Nanobody substitutions against ferrous iron transport protein A

The target is ferrous iron transport protein A from Alphaproteobacteria.

Target sequence: MKLHELLPGRVARVRGVDPASTELEAKLREVGFSEGDEVEMLTRGPFGGRTLAVRLNRTIIALRAPEAALVEVEPV

Starting nanobody, the first template (each chain is numbered sequentially): QVQLVESGGGLVQAGGSLRLSCAASGRTFSTYTFGWFRQAPGKEREFVAAINADDGFTYYADSVKGRFTISRDNAKNTVYLQMNSLKPEDTAVYYCAALRSFGIIGTDDWYDYWGQGTQVTVSS

Folding the sequences together gives this model.
Amino acid sequence: MKLHELLPGRVARVRGVDPASTELEAKLREVGFSEGDEVEMLTRGPFGGRTLAVRLNRTIIALRAPEAALVEVEPV
Amino acid sequence: QVQLVESGGGLVQAGGSLRLSCAASGRTFSTYTFGWFRQAPGKEREFVAAINADDGFTYYADSVKGRFTISRDNAKNTVYLQMNSLKPEDTAVYYCAALRSFGIIGTDDWYDYWGQGTQVTVSS
Repeated sequence: MKLHELLPGRVARVRGVDPASTELEAKLREVGFSEGDEVEMLTRGPFGGRTLAVRLNRTIIALRAPEAALVEVEPV
Repeated sequence: QVQLVESGGGLVQAGGSLRLSCAASGRTFSTYTFGWFRQAPGKEREFVAAINADDGFTYYADSVKGRFTISRDNAKNTVYLQMNSLKPEDTAVYYCAALRSFGIIGTDDWYDYWGQGTQVTVSS
């Protein structure tokens, strides 16, 4: 599944980052998305989740649904 | 491009309160995550609080949790920081910052736009 599909309060494991945009993939890797790491959906916003906050390891990442859609995850 | 202008700083006694405002200009206020950072003399700039776009998710540094509240008013294009139970250790220049795309909320390197800062001085 894609990261933006994860429901609030749920945890998933990163399986990959879509390389469709080299620049965007590099930014996603720079904030810390790495295969095997756990990510928790904190919130999806009340208006269809245009912006998201996720916990990745010890940091909190703000991202938007299109960016999160590039992150492949597997529910744990 | 967005411009950020902080206001509301000043001198206050310990235990007092101040409310900082950050007026944002630009067409895309509602899509930005906003953060407050502060820098005391001789120290590195540190994260204070952030508020995510649209959903109102908030995140606070441990040192201010329970005392400070960040909020936003999308109709006025303004972000607020309500600071209660102020301590001398809160003395700093406070900066408003905006994160246009995505990034680590608690790290200043990821914020694209910055205000000029407003001085807060807490006397004992």

All structures and binding outcomes here are computed predictions, and none has been measured.

1. Should we prioritize N52S+W110L for making? In the binder, N52 (CDR2) hydrogen-bonds to the backbone of target L52, and W110 (CDR3) rests on target E30 and V31. Prediction: No; binding falls sharply. No reliable pose emerges, so new contacts cannot be read. Both side chains shrink and may no longer reach their partners.

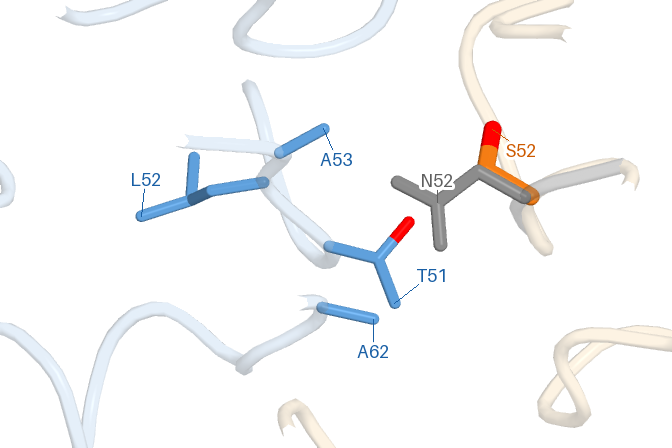
N52S, overlaid on the template's pose near target T51, L52, A53 and A62, with the old side chain gray, the new one orange and target residues blue. Throughout, dashed lines are the polar contacts of just the one model drawn; the text goes by what most predictions agree on, which may be fewer bonds.

2. Does S101R+I105L favour binding or disfavour it? Both lie in CDR3: S101 has no steady partner, while I105 pairs backbones with target I60 and lies against target I60 and A62. Prediction: It favours binding, and this becomes the template. L105 keeps those contacts, and R101 grazes target L24, A62, R64 and E67. Binder D54 and D55 gain hydrogen bonds to target T51 and T43, respectively. Positive charge near target E67 may help, though neither substitution is tested alone.

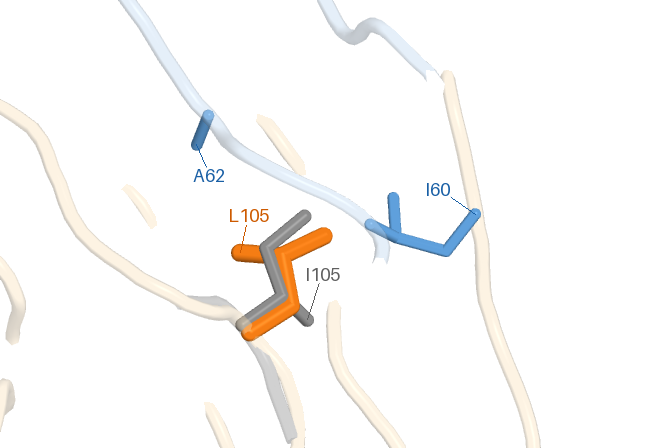
I105L beside target I60 and A62.

3. Is the binder improved by T31D+F57Q? T31 (CDR1) brushes target T51, and F57 (CDR2) covers target L42, T43, A53 and I60. Prediction: It appears not; binding worsens greatly. The complex cannot be placed with confidence. Polar glutamine is probably a poor cover for this largely hydrophobic patch, though the aspartate may share the blame.

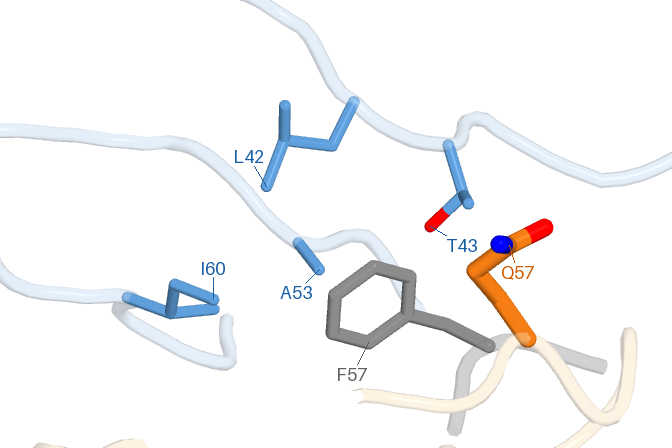
F57Q beside target L42, T43, A53 and I60.

4. Does N52H+Y59W deserve priority? In CDR2, N52 bonds to the target's L52 backbone, and Y59 leans on target I60. Prediction: No; binding falls. H52 keeps the bond and presses on target T43, T51, L52 and A53, while W59 still meets target I60. But binder A53 and D54 lose contacts with target T51, so the larger rings may nudge the loop aside.

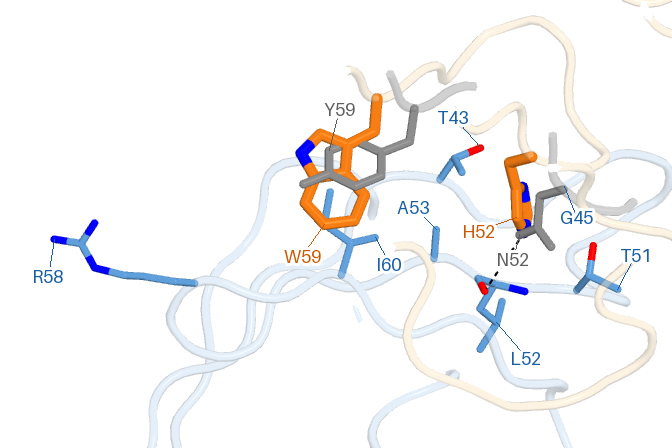
N52H+Y59W amid target T43, T51, L52, A53 and I60.

5. Would N52S+A53H help binding or hinder it? N52 supplies the bond to target L52, and its CDR2 neighbour A53 touches target T51. Prediction: It hinders binding badly. H53 meets target R50 and hydrogen-bonds to target T51, but S52 finds no steady partner. Binder D54 loses its bond to target T51, and D55 lets go of target T43. The new contacts seem a poor exchange for that polar network.

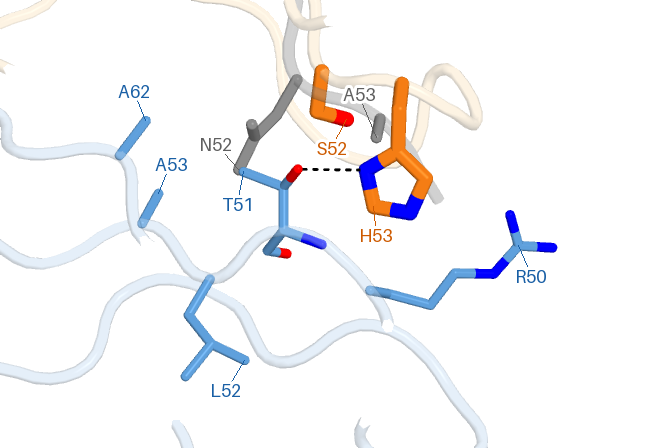
N52S+A53H near target R50, T51, L52 and A53.

6. Do we get a better binder with A53G+L105I? Binder A53 sits against target T51, and L105 holds target I60 and A62. Prediction: It appears so, and this becomes the template. The restored I105 makes the same contacts, and G53 only skims target T51, while binder S30, T31 and D54 all gain contact with target R50. Glycine may give the loops room to settle closer, although its effect is not isolated.

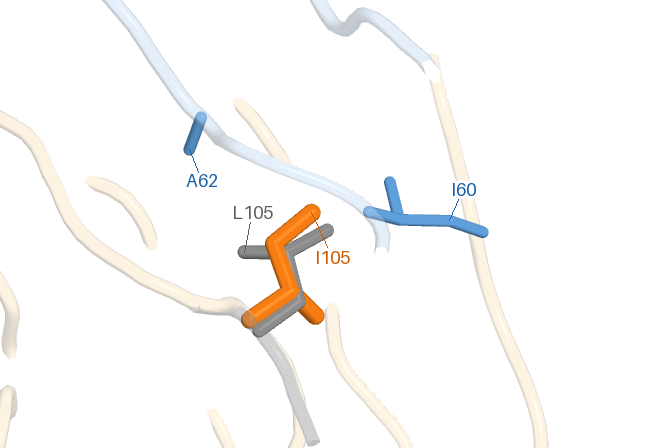
L105I beside target I60 and A62.

7. Should N52F+W110L be high on our list? N52 bonds to target L52, and W110 covers target E30 and V31. Prediction: No; binding drops steeply. F52 lies on target T51 and A62, but its ring cannot hydrogen-bond, and L110 hardly reaches the target helix. The binder shifts and S30, T31 and D54 leave target R50, suggesting that one or both original residues hold the pose.

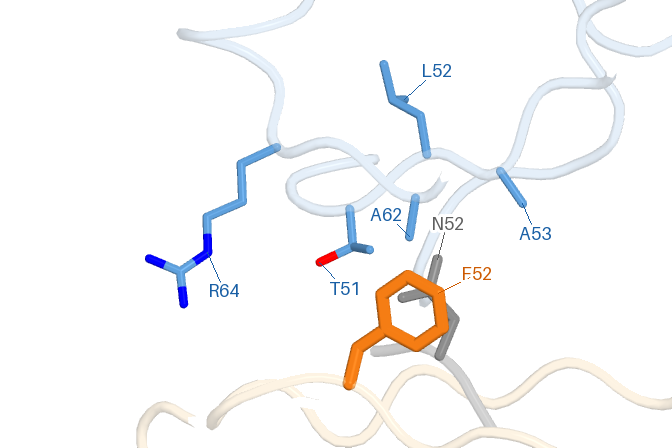
N52F near target T51, L52, A53 and A62.

8. Is N52D+F102L favourable or unfavourable? N52 bonds to target L52, while F102 (CDR3) nestles among target L24, K27, L28, V31, L63 and E67. Prediction: Strongly unfavourable. D52 turns to target T51, L102 loses target L24 and E67, and the pose moves, with binder D55 replacing S30, T31 and D54 at target R50. Aspartate lacks asparagine's side-chain hydrogen-bond donor, and leucine probably underfills the pocket.

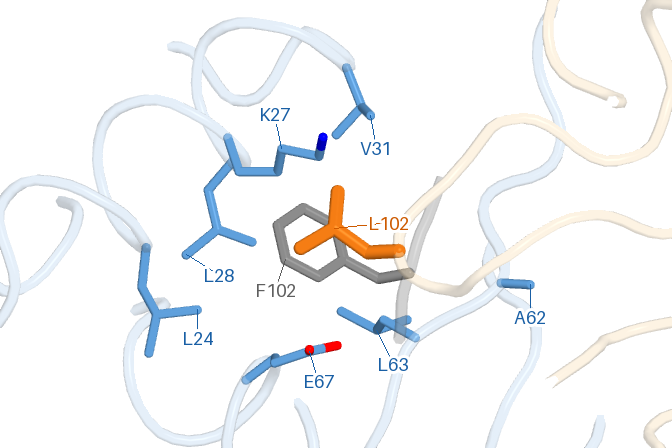
F102L among target L24, K27, L28, V31, L63 and E67.

9. Does N52D+F57W improve the binder? N52 holds the target's L52 backbone, and F57 now covers target L42, A53 and I60. Prediction: It appears not; binding is much weaker. D52 again bonds to target T51. W57 touches more target residues, including T51 and A62, yet abandons L42 and I60, and the template's contacts with target R50 go. A broader footprint may not make up for leaving the hydrophobic patch.

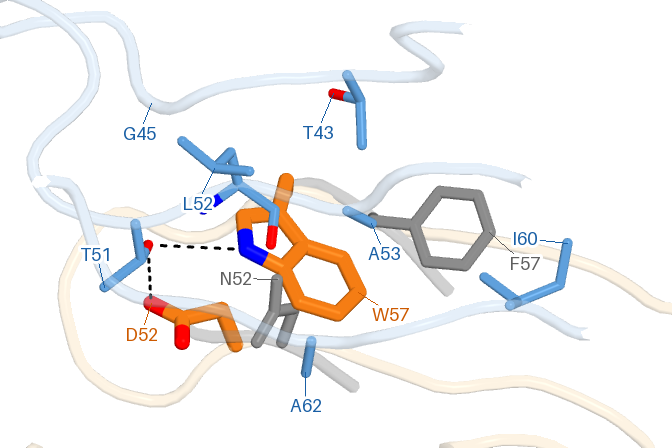
N52D+F57W amid target T43, T51, L52, A53, I60 and A62.

10. Should we prioritize R101S+W110L? In this template, R101 forms a salt bridge with target E67, and W110 rests on target E30 and V31. Prediction: No; binding falls a long way. S101 merely grazes target R64, L110 has no steady partner, and binder D54 loses contacts with target R50 and T51. Removing both a charge pair and a broad ring probably loosens CDR3, but their shares cannot be separated.

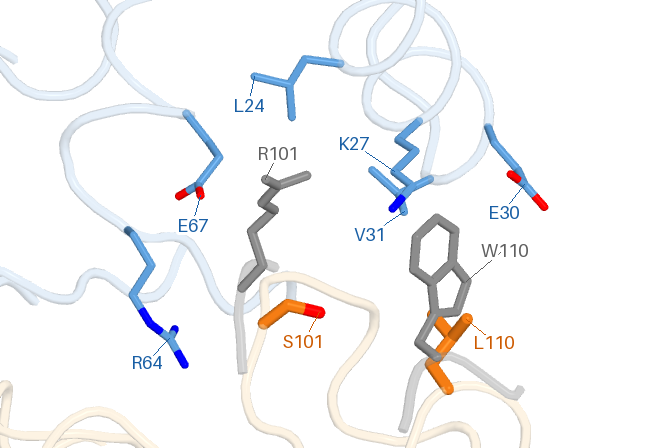
R101S+W110L near target E30, V31, R64 and E67.

11. Does Y32W+D55E favour binding or disfavour it? Y32 (CDR1) has no steady target contact, whereas D55 (CDR2) fits against target T43 and T51 and hydrogen-bonds to both. Prediction: It disfavours binding. W32 remains unengaged, and E55 moves to target R44, G45 and P46 without those bonds. Binder T31 and D54 also slip off target R50. Glutamate keeps the charge but seems too long for the two threonines.

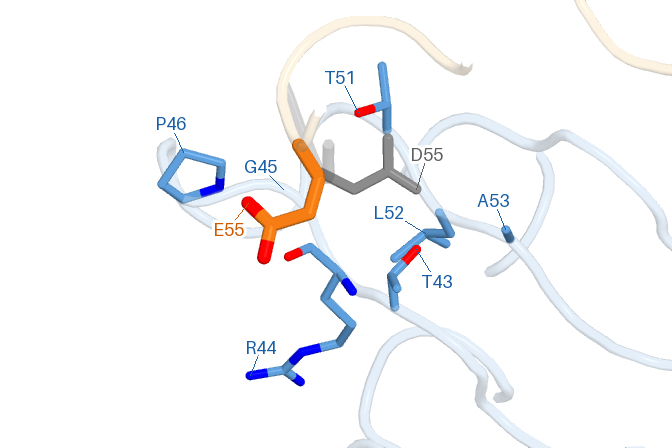
D55E near target T43, R44, G45, P46 and T51.

12. Is the binder better with D55Y+F102W? D55 bonds to target T43 and T51, and F102 fills the pocket around target L28 and L63. Prediction: It appears not; binding is far poorer. Y55 rests only on target P46, and W102 keeps the pocket contacts except target L24. Binder N52 loses its bond, and S30 and T31 leave target R50. As with glutamate, a longer residue at 55 appears to miss the threonines, though W102 may also contribute.

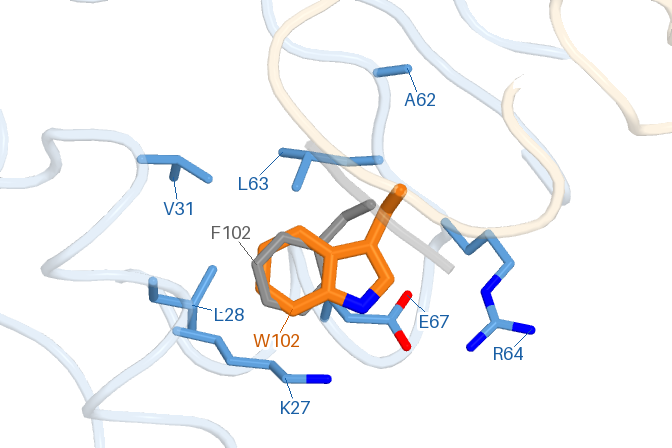
F102W among target K27, L28, V31, L63 and E67.

13. Is Y59I+L99I worth making early? Y59 leans on target I60, and L99 (CDR3) has no steady partner. Prediction: No; binding declines sharply. I99 stays out of contact, while I59 reaches target L42, A53 and I60 in a shifted pose. Binder N52 loses its bond, and S30 and T31 leave target R50. Either branched side chain might alter how the loops sit, at a cost the new contacts do not repay.

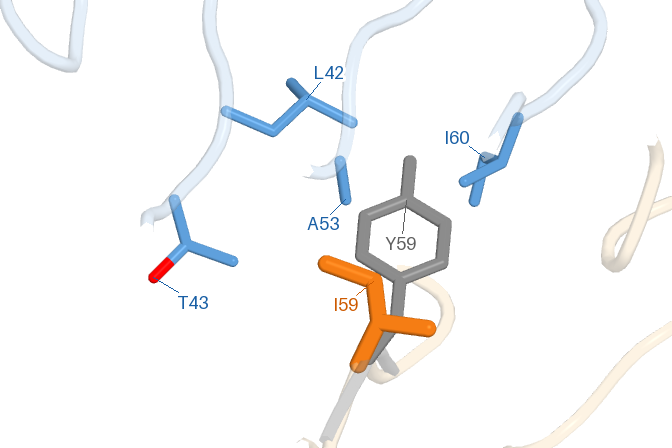
Y59I near target L42, T43, A53 and I60, with the earlier binder overlaid on the new pose.

14. Does T31Y+Y59W work for binding or against it? T31 lies against target R50 and T51, and Y59 against target I60. Prediction: Heavily against it. W59 adds no new partner, and Y31 only brushes target R50, T51 and R64. Hydrogen bonds from binder S30 to target R50 and from binder D55 to target T51 disappear. Tyrosine may be too bulky for the threonine's place, though W59 is also suspect.

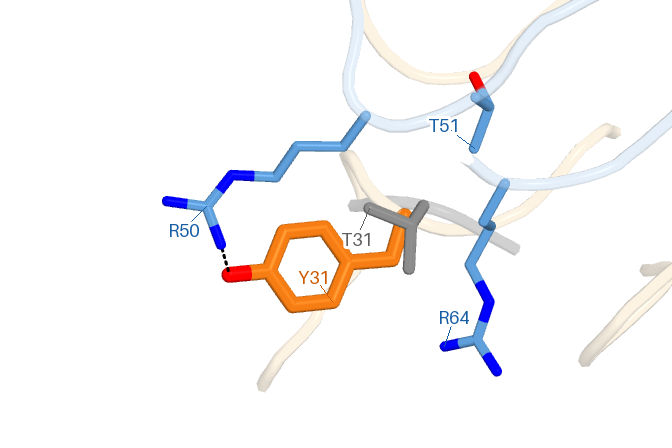
T31Y near target R50, T51 and R64.

15. Is the binder improved by F57W+L99R? F57 covers target L42, A53 and I60, while L99 makes no lasting contact. Prediction: It appears not; binding worsens greatly. With no dependable pose, contacts cannot explain the result. Tryptophan may fit the patch poorly, as in trial 9, or arginine may disturb CDR3.

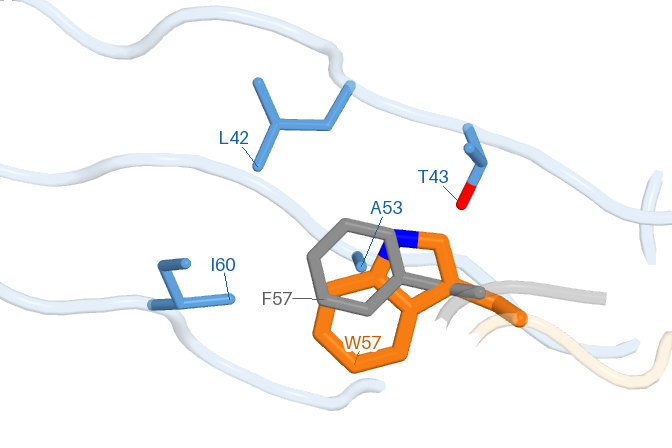
F57W, overlaid on the template's pose near target L42, T43, A53 and I60.

16. Should we put F57T+G103I first in line? F57 sits on the same hydrophobic patch, and G103 (CDR3) pairs backbones with target A62. Prediction: No; binding falls steeply. The model finds no convincing pose. Threonine probably covers too little of the patch, and a branched side chain at 103 may obstruct the backbone pairing.

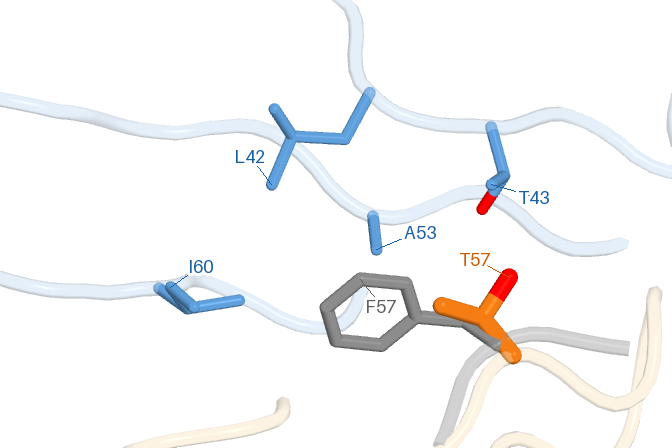
F57T, overlaid on the template's pose near target L42, T43, A53 and I60.

The best design is the template from trial 6, which differs from the start by A53G+S101R. It is predicted to bind far better than the starting nanobody, with a confidently modelled interface.

Final sequence: QVQLVESGGGLVQAGGSLRLSCAASGRTFSTYTFGWFRQAPGKEREFVAAINGDDGFTYYADSVKGRFTISRDNAKNTVYLQMNSLKPEDTAVYYCAALRRFGIIGTDDWYDYWGQGTQVTVSS

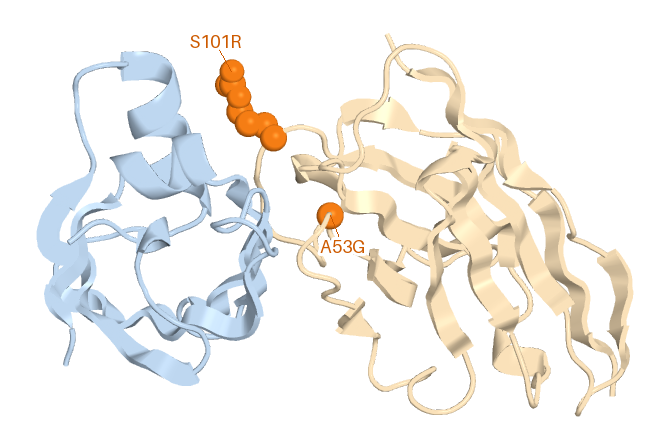
The final complex, with the target pale blue, the binder pale orange and the side chains that differ from the start as orange spheres.

What does this target want from a binder? In CDR3, the predictions favour backbone pairing from G103 and I105 to the target strand at A62 and I60, with hydrophobic side chains alongside: I104 on target V31, T59 and I61, and isoleucine or leucine at 105. They also favour phenylalanine at 102 in the pocket around target L28 and L63, tryptophan at 110 over target E30 and V31, and arginine at 101 beside target E67.

In CDR2, they favour F57 on target L42, A53 and I60, with Y59 also on target I60. The neighbouring polar surface suits compact residues: N52 for the target's L52 backbone, glycine at 53, D55 for target T43 and T51, and D54 with CDR1's S30 and T31 around target R50.

The predictions argue against adding bulk at binder positions 31, 53 and 55, shrinking W110, or replacing N52, F57, Y59 or F102, even when the replacement touches more of the target. Because every trial pairs two substitutions, each single-position preference remains an inference.